The binder covers a patch of helices and loops on its target, a methylated-DNA-[protein]-cysteine S-methyltransferase DNA binding domain-containing protein from the Terrabacteria group. This surface mixes hydrophobic side chains with many arginines and lysines.

Target sequence: MDLIGGQRQGRESRIPGIIERIRSIPRGCVQTYGGIDPEAPRLVGRVLATTHLGLPWHRVVRADGTIPKGVVQRRLLAKEGVPMHGDRVDLDRARAQDPRRPRQTPTHA

Starting antibody Fv: VH: QVQLVQSGAEVKKPGASVKVSCKAFGYTSDLYSVHWVRQAPGQGLEWVGWIDFFFGFTNYAQKFQGRVTMTRDTSISTAYMELSRLRSDDTAVYYCARLNSPPGESTIWGQGTMVTVSS VL: DIQMTQSPSSVSASVGDRVTIACRASESVEYYFNWYQQRPGKAPQLLIYAGEFLKSGVPSRFSGSGSGTDFTLTINSLQPEDFATYYCQQTRSSRFTFGGGTKLEIK

Binder residues carry the prefix H: for the heavy chain or L: for the light chain, and target residues have no prefix. Numbering runs sequentially along each chain and follows no antibody scheme. The structures, and whether each replacement strengthens, weakens or preserves binding, are computed rather than measured. Each candidate is made from the running best and compared with it, and only improvements are carried forward.

## Candidate 1

In CDR-H2, H:F57 makes no lasting contact with the target. What follows from F to P at position H:57?

Prediction: The modelled interaction gets weaker. Proline makes no lasting contact either. Elsewhere, H:S101 meets T51 and H:P103 leaves V72. Proline restricts the backbone, so it may disturb the loop's shape.

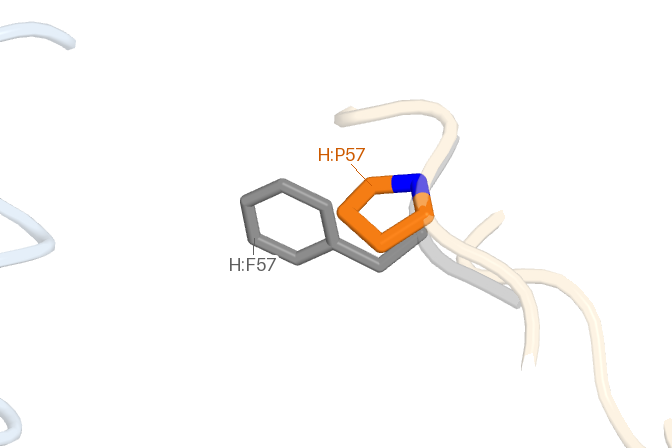
F to P at position H:57, with the old binder laid onto the new pose, the old side chain gray and the new one orange; target residues, blue in close-ups, are too distant to be drawn. Each close-up shows one of several predicted models, with close polar atoms joined by dashes; the discussion ignores those that don't recur across predictions.

## Candidate 2

H:D52, also in CDR-H2, grazes T50. How does D to G at position H:52 fare?

Prediction: Binding is expected to stay about the same. Glycine also grazes T50, which suggests that the aspartate contributes little overall.

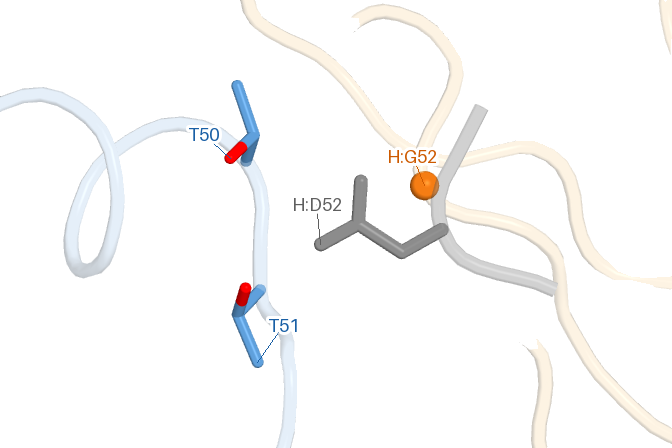
D to G at position H:52, beside target T50 and T51.

## Candidate 3

In CDR-H3, H:N100 has no stable contact, while H:P102 rests against W57. What comes of N to Q at position H:100 with P to F at position H:102?

Prediction: The modelled interaction hardly changes. Glutamine finds no partner, and phenylalanine keeps W57 while reaching K69. An added contact need not improve a design.

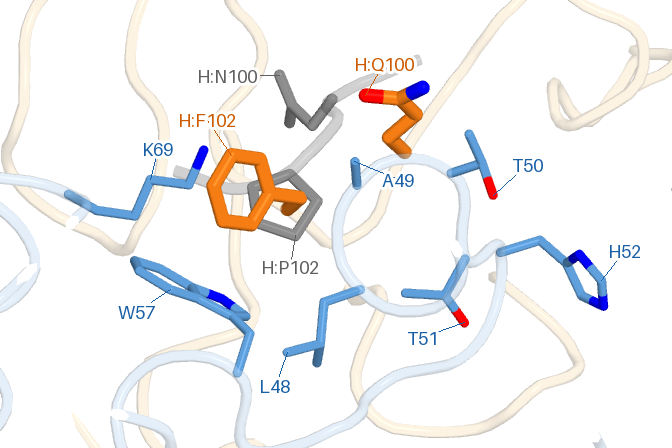
N to Q at position H:100 and P to F at position H:102, with target residues including H52, W57 and K69.

## Candidate 4

The framework residue L:Y49 lies against V72. What does Y to I at position L:49 do?

Prediction: This candidate is a poorer predicted binder. Isoleucine loses hold of V72, and nearby L:E52 loses its salt bridge to R75. The shorter, branched side chain probably lacks the ring's reach.

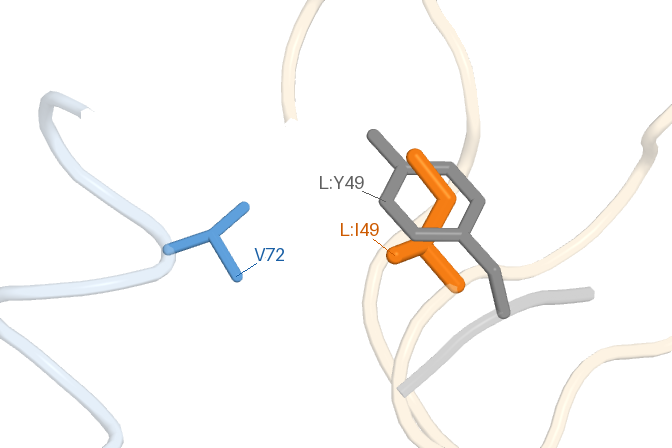
Y to I at position L:49, beside target V72.

## Candidate 5

H:D30 in CDR-H1 brushes R46, and L:E30 in CDR-L1 brushes R59. What happens with D to W at position H:30 and E to Y at position L:30?

Prediction: The pair is expected to hurt greatly. No reliable binding arrangement emerges, so the new contacts are unknown. Trading acids for bulky rings may sacrifice attraction to this basic surface, though neither replacement is tested alone.

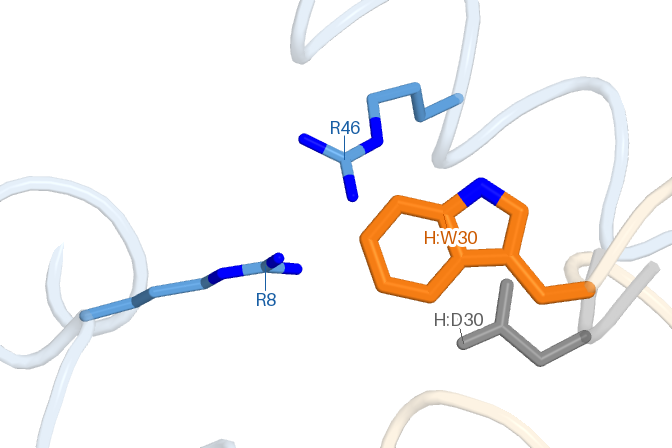
D to W at position H:30, with target R8 and R46.

## Candidate 6

H:L31 in CDR-H1 leans on R46, while H:F57 has no firm partner. How do L to D at position H:31 and F to L at position H:57 fare?

Prediction: The design is predicted to bind more tightly and becomes the running best. H:D31 stays against R46 and adds a salt bridge to it. H:L57 skims T51, and L:Y32 meets W57. Charge pairing is a plausible reason, although either replacement could contribute.

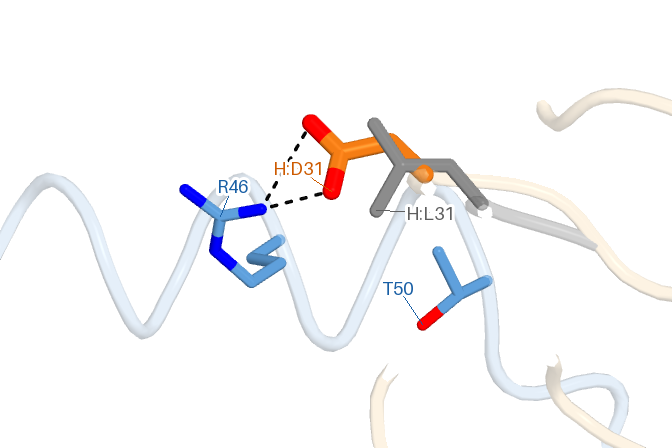
L to D at position H:31, with target R46 and T50.

## Candidate 7

H:F54 in CDR-H2 contacts R46, and L:F53 in CDR-L2 covers V72 and R75. What results from F to Y at position H:54 with F to G at position L:53?

Prediction: Weaker binding is predicted. Tyrosine keeps R46, but glycine has no lasting contact, and the H:D31 salt bridge disappears. Uncovering V72 and R75 is a likely cost, though the tyrosine may share the blame.

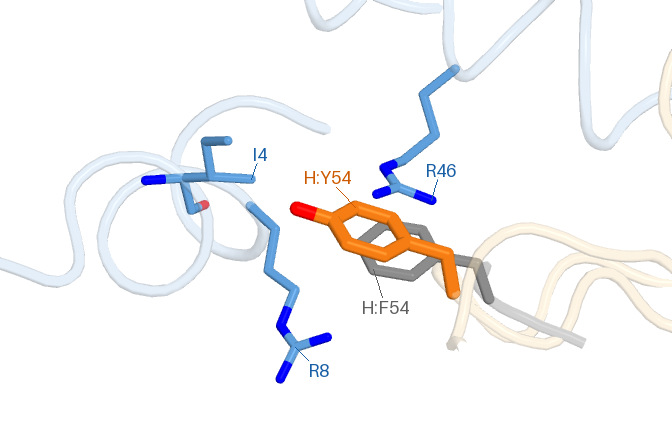
F to Y at position H:54, with target I4, R8 and R46.

## Candidate 8

L:Y31 in CDR-L1 hydrogen-bonds to R27 and lies against L76 and K79, while L:S94 in CDR-L3 touches L53. What about Y to H at position L:31 with S to G at position L:94?

Prediction: This is a better predicted binder, and both replacements join the running best. Histidine retains only L76, and glycine just brushes H52 and L53. H:P103 gains K69, L:Y32 moves from W57 and H58 to G54, and L:R92 loses its hydrogen bond to the G54 backbone. These contacts do not readily explain the gain.

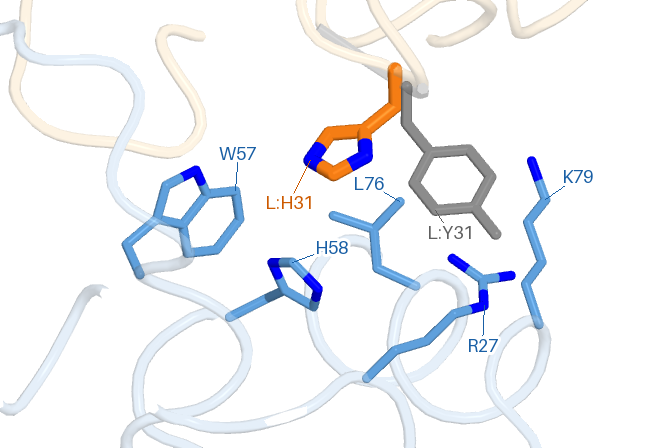
Y to H at position L:31, with target R27, W57, H58, L76 and K79.

## Candidate 9

H:D52 now sits against T50. What is the effect of D to S at position H:52?

Prediction: The modelled interaction gets stronger, making this the running best. Serine keeps T50, H:D31 settles against R46, and H:H35 gains a hydrogen bond to target H52. Since glycine was neutral in the starting design, removing the charge may not be the whole reason. A small polar side chain perhaps helps its neighbours seat well.

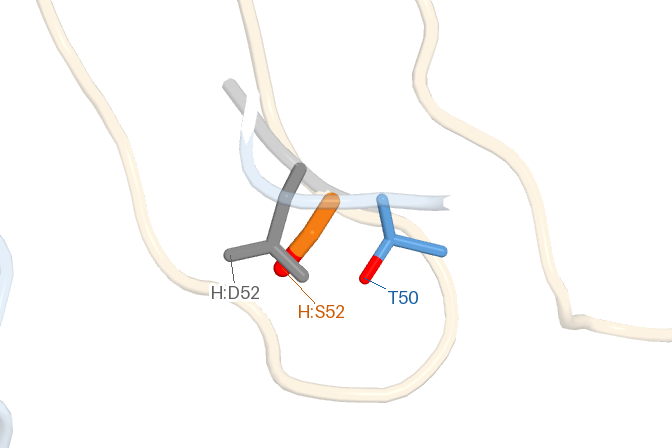
D to S at position H:52, beside target T50.

## Candidate 10

H:V34 in CDR-H1 has no persistent target contact. How does V to I at position H:34 turn out?

Prediction: Expected binding is essentially unchanged. Isoleucine also stays out of the interface, and its extra carbon seems to be accommodated.

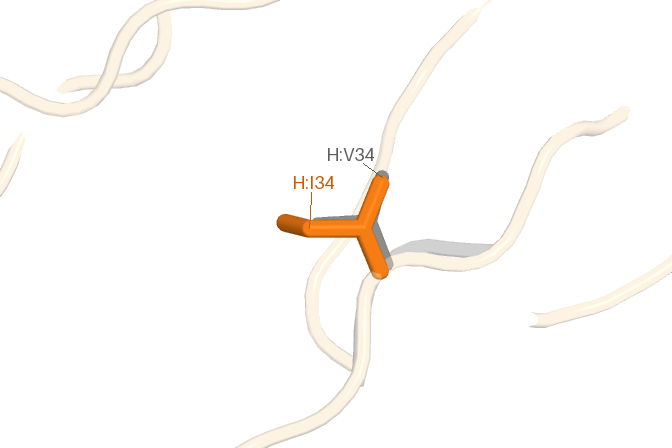
V to I at position H:34, with no target residue near enough to draw.

## Candidate 11

H:F54 lies along R11 and R46, and H:L99 in CDR-H3 grazes H52. What follows from F to V at position H:54 with L to K at position H:99?

Prediction: The candidate is predicted to bind about as well as the running best. Valine contacts T50 instead, and lysine still grazes H52. H:S52 gains a hydrogen bond to T50, while H:S101 bonds to K69 and touches A49. H:S33 loses its bond to the T50 backbone, as does H:H35 to H52. Gains and losses may cancel.

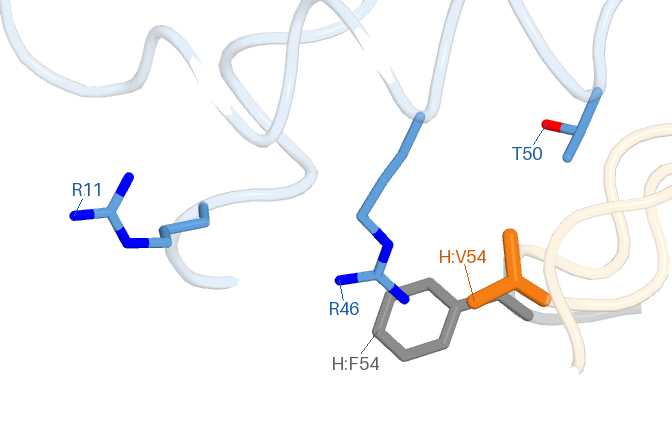
F to V at position H:54, with target R11, R46 and T50.

## Candidate 12

In the running best, L:R92 of CDR-L3 again hydrogen-bonds to the G54 backbone. What does R to F at position L:92 bring?

Prediction: It is expected to hurt. Phenylalanine still bonds to G54, backbone to backbone, so the contacts leave the decline unexplained. A flexible polar side chain may suit this loop better.

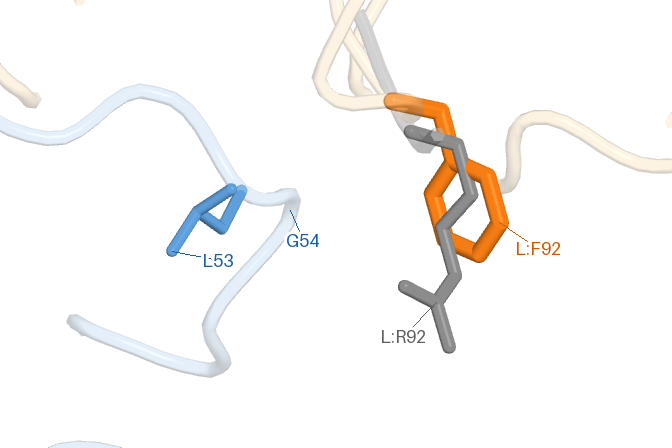
R to F at position L:92, beside target L53 and G54.

## Candidate 13

H:F55 in CDR-H2 nestles among I15, L43, R46 and V47, while L:G94 skims H52 and L53. How do F to T at position H:55 and G to V at position L:94 fare?

Prediction: Together they give a poorer predicted binder. Threonine retains only I15, although H:F54 picks up L43 and the valine rests on L53. Threonine is probably too small and polar for this hydrophobic patch, but its effect is not isolated.

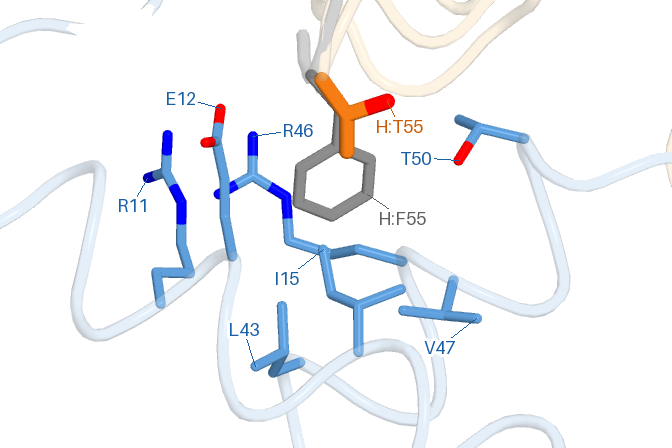
F to T at position H:55, with target residues including I15, L43, R46 and V47.

## Candidate 14

H:P102 contacts L48 and W57. L:Y32 in CDR-L1 rests on G54 and hydrogen-bonds to the L55 backbone. What comes of P to Y at position H:102 with Y to L at position L:32?

Prediction: The modelled interaction gets much weaker. The new tyrosine adds A49 and K69, and H:S101 bonds to the A49 backbone, while H:P103 loses K69. Leucine keeps G54 but lacks the bond to L55. Because candidate 3 tolerates a ring at H:102, losing L:Y32 is the likelier cause.

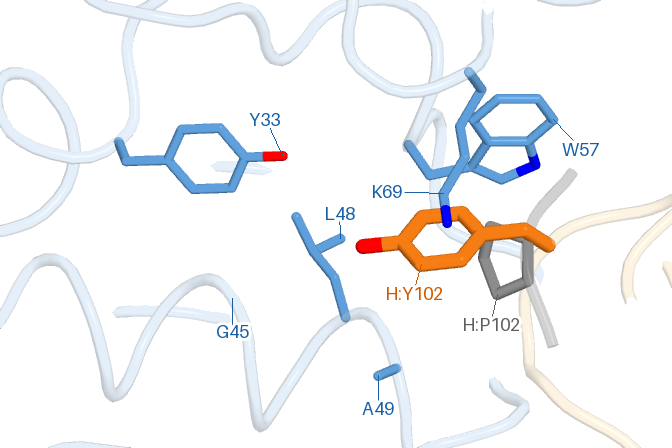
P to Y at position H:102, with target residues including L48, A49, W57 and K69.

## Candidate 15

H:S52 touches T50, and L:Y49 touches V72. What happens with S to F at position H:52 and Y to H at position L:49?

Prediction: This design is predicted to bind far more weakly. Phenylalanine keeps T50, but H:W50 loses T51, and histidine scarcely reaches V72. Crowding at the first site and looser packing at the second may both contribute.

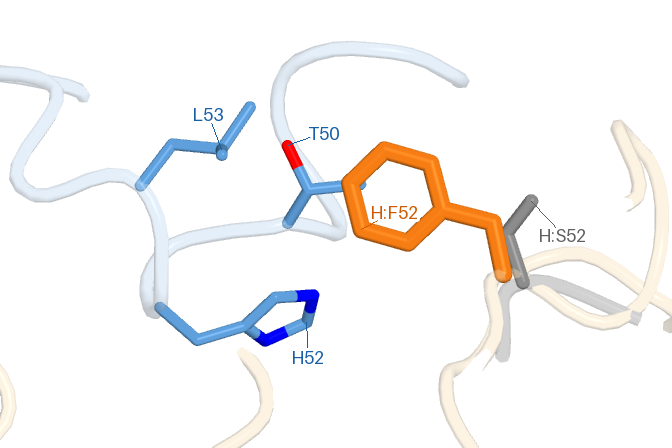
S to F at position H:52, with target T50, H52 and L53.

## Candidate 16

L:Y32 engages G54 and L55, while L:F53 covers V72 and R75. What results from Y to R at position L:32 with F to R at position L:53?

Prediction: The result is a far poorer predicted binder, which cannot be placed on the target with confidence. Removing the rings while adding positive charge near a basic surface plausibly combines lost packing with repulsion.

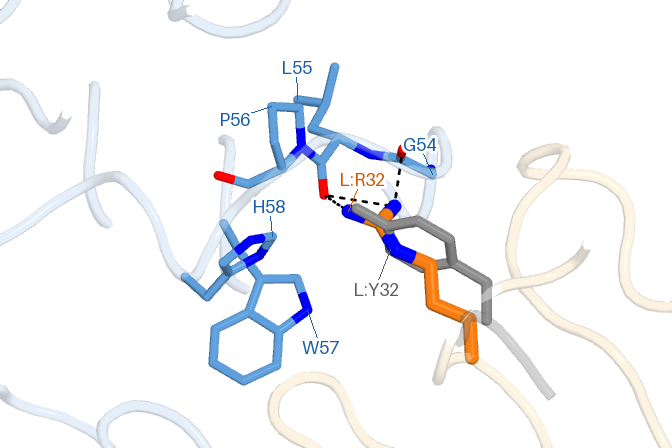
Y to R at position L:32, with target G54, L55, P56, W57 and H58.

## Candidate 17

H:F54 rests against R11 and R46, and L:G94 brushes H52 and L53. What about F to R at position H:54 with G to N at position L:94?

Prediction: Modelled binding weakens. Arginine still contacts R46 but brings like charges together, asparagine only grazes L53, and H:S52 loses T50. Repulsion is a reasonable suspect, since uncharged valine is tolerated at H:54 in candidate 11, though asparagine may also matter.

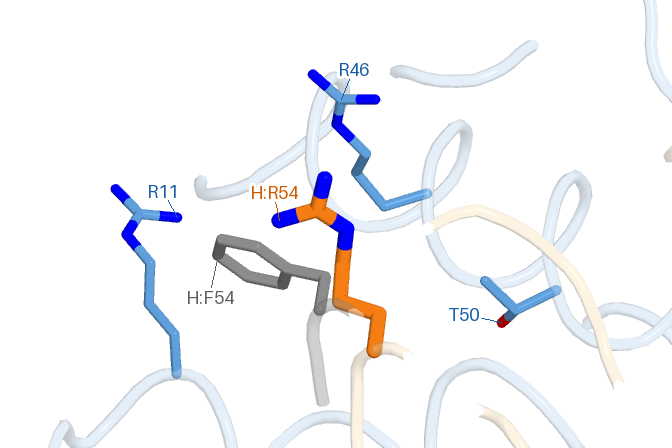
F to R at position H:54, with target R11, R46 and T50.

## Candidate 18

H:Y32 in CDR-H1 lightly touches T50, and L:Y49 lies against V72. How do Y to F at position H:32 and Y to A at position L:49 fare?

Prediction: These replacements are expected to hurt. Phenylalanine keeps the light touch on T50, but alanine loses V72 and H:P103 loses K69. As in candidate 4, removing the L:Y49 ring is the likely cost.

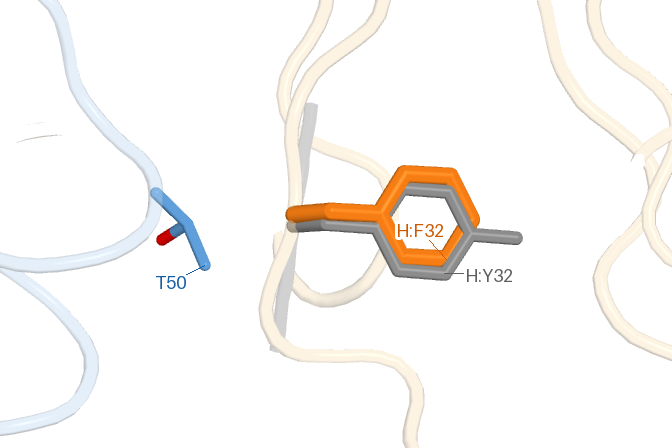
Y to F at position H:32, beside target T50.

## What this target wants

The overall best is candidate 9, a far better predicted binder than the start, with a confidently modelled interface. It carries H:D31 and H:L57 from candidate 6, L:H31 and L:G94 from candidate 8, and its own H:S52.

Final sequence: VH: QVQLVQSGAEVKKPGASVKVSCKAFGYTSDDYSVHWVRQAPGQGLEWVGWISFFFGLTNYAQKFQGRVTMTRDTSISTAYMELSRLRSDDTAVYYCARLNSPPGESTIWGQGTMVTVSS VL: DIQMTQSPSSVSASVGDRVTIACRASESVEHYFNWYQQRPGKAPQLLIYAGEFLKSGVPSRFSGSGSGTDFTLTINSLQPEDFATYYCQQTRSGRFTFGGGTKLEIK

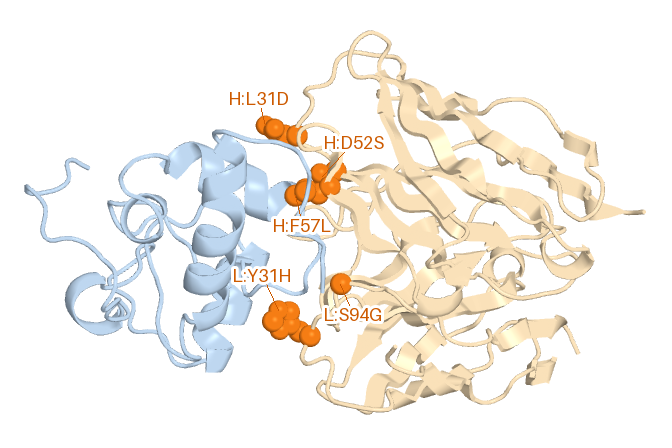
The whole final complex, with the target pale blue, the binder pale orange and side chains that differ from the start as orange spheres.

On the heavy chain, the predictions favor an acid at H:31 facing R46 and a large hydrophobic ring at H:55 among I15, L43 and V47, though both lessons come from paired replacements. Serine at H:52, beside T50, is expected to help on its own. H:S33, H:H35, H:W50 and L:F96 surround target H52 with hydrogen bonds and rings, an arrangement no candidate replaces, while H:P102 and H:P103 cover W57.

On the light chain, they favor tyrosine at L:49 against V72 and arginine over phenylalanine at L:92. Paired replacements also support tyrosine at L:32 by G54 and L55, and phenylalanine at L:53 over V72 and R75. Nearby, the acid L:E52 pairs with K79.

The predictions argue against shrinking these contacting rings, adding positive charge near the target's arginines, trading both acids at H:30 and L:30 for aromatics, and placing proline at H:57 or, probably, a bulky residue at H:52.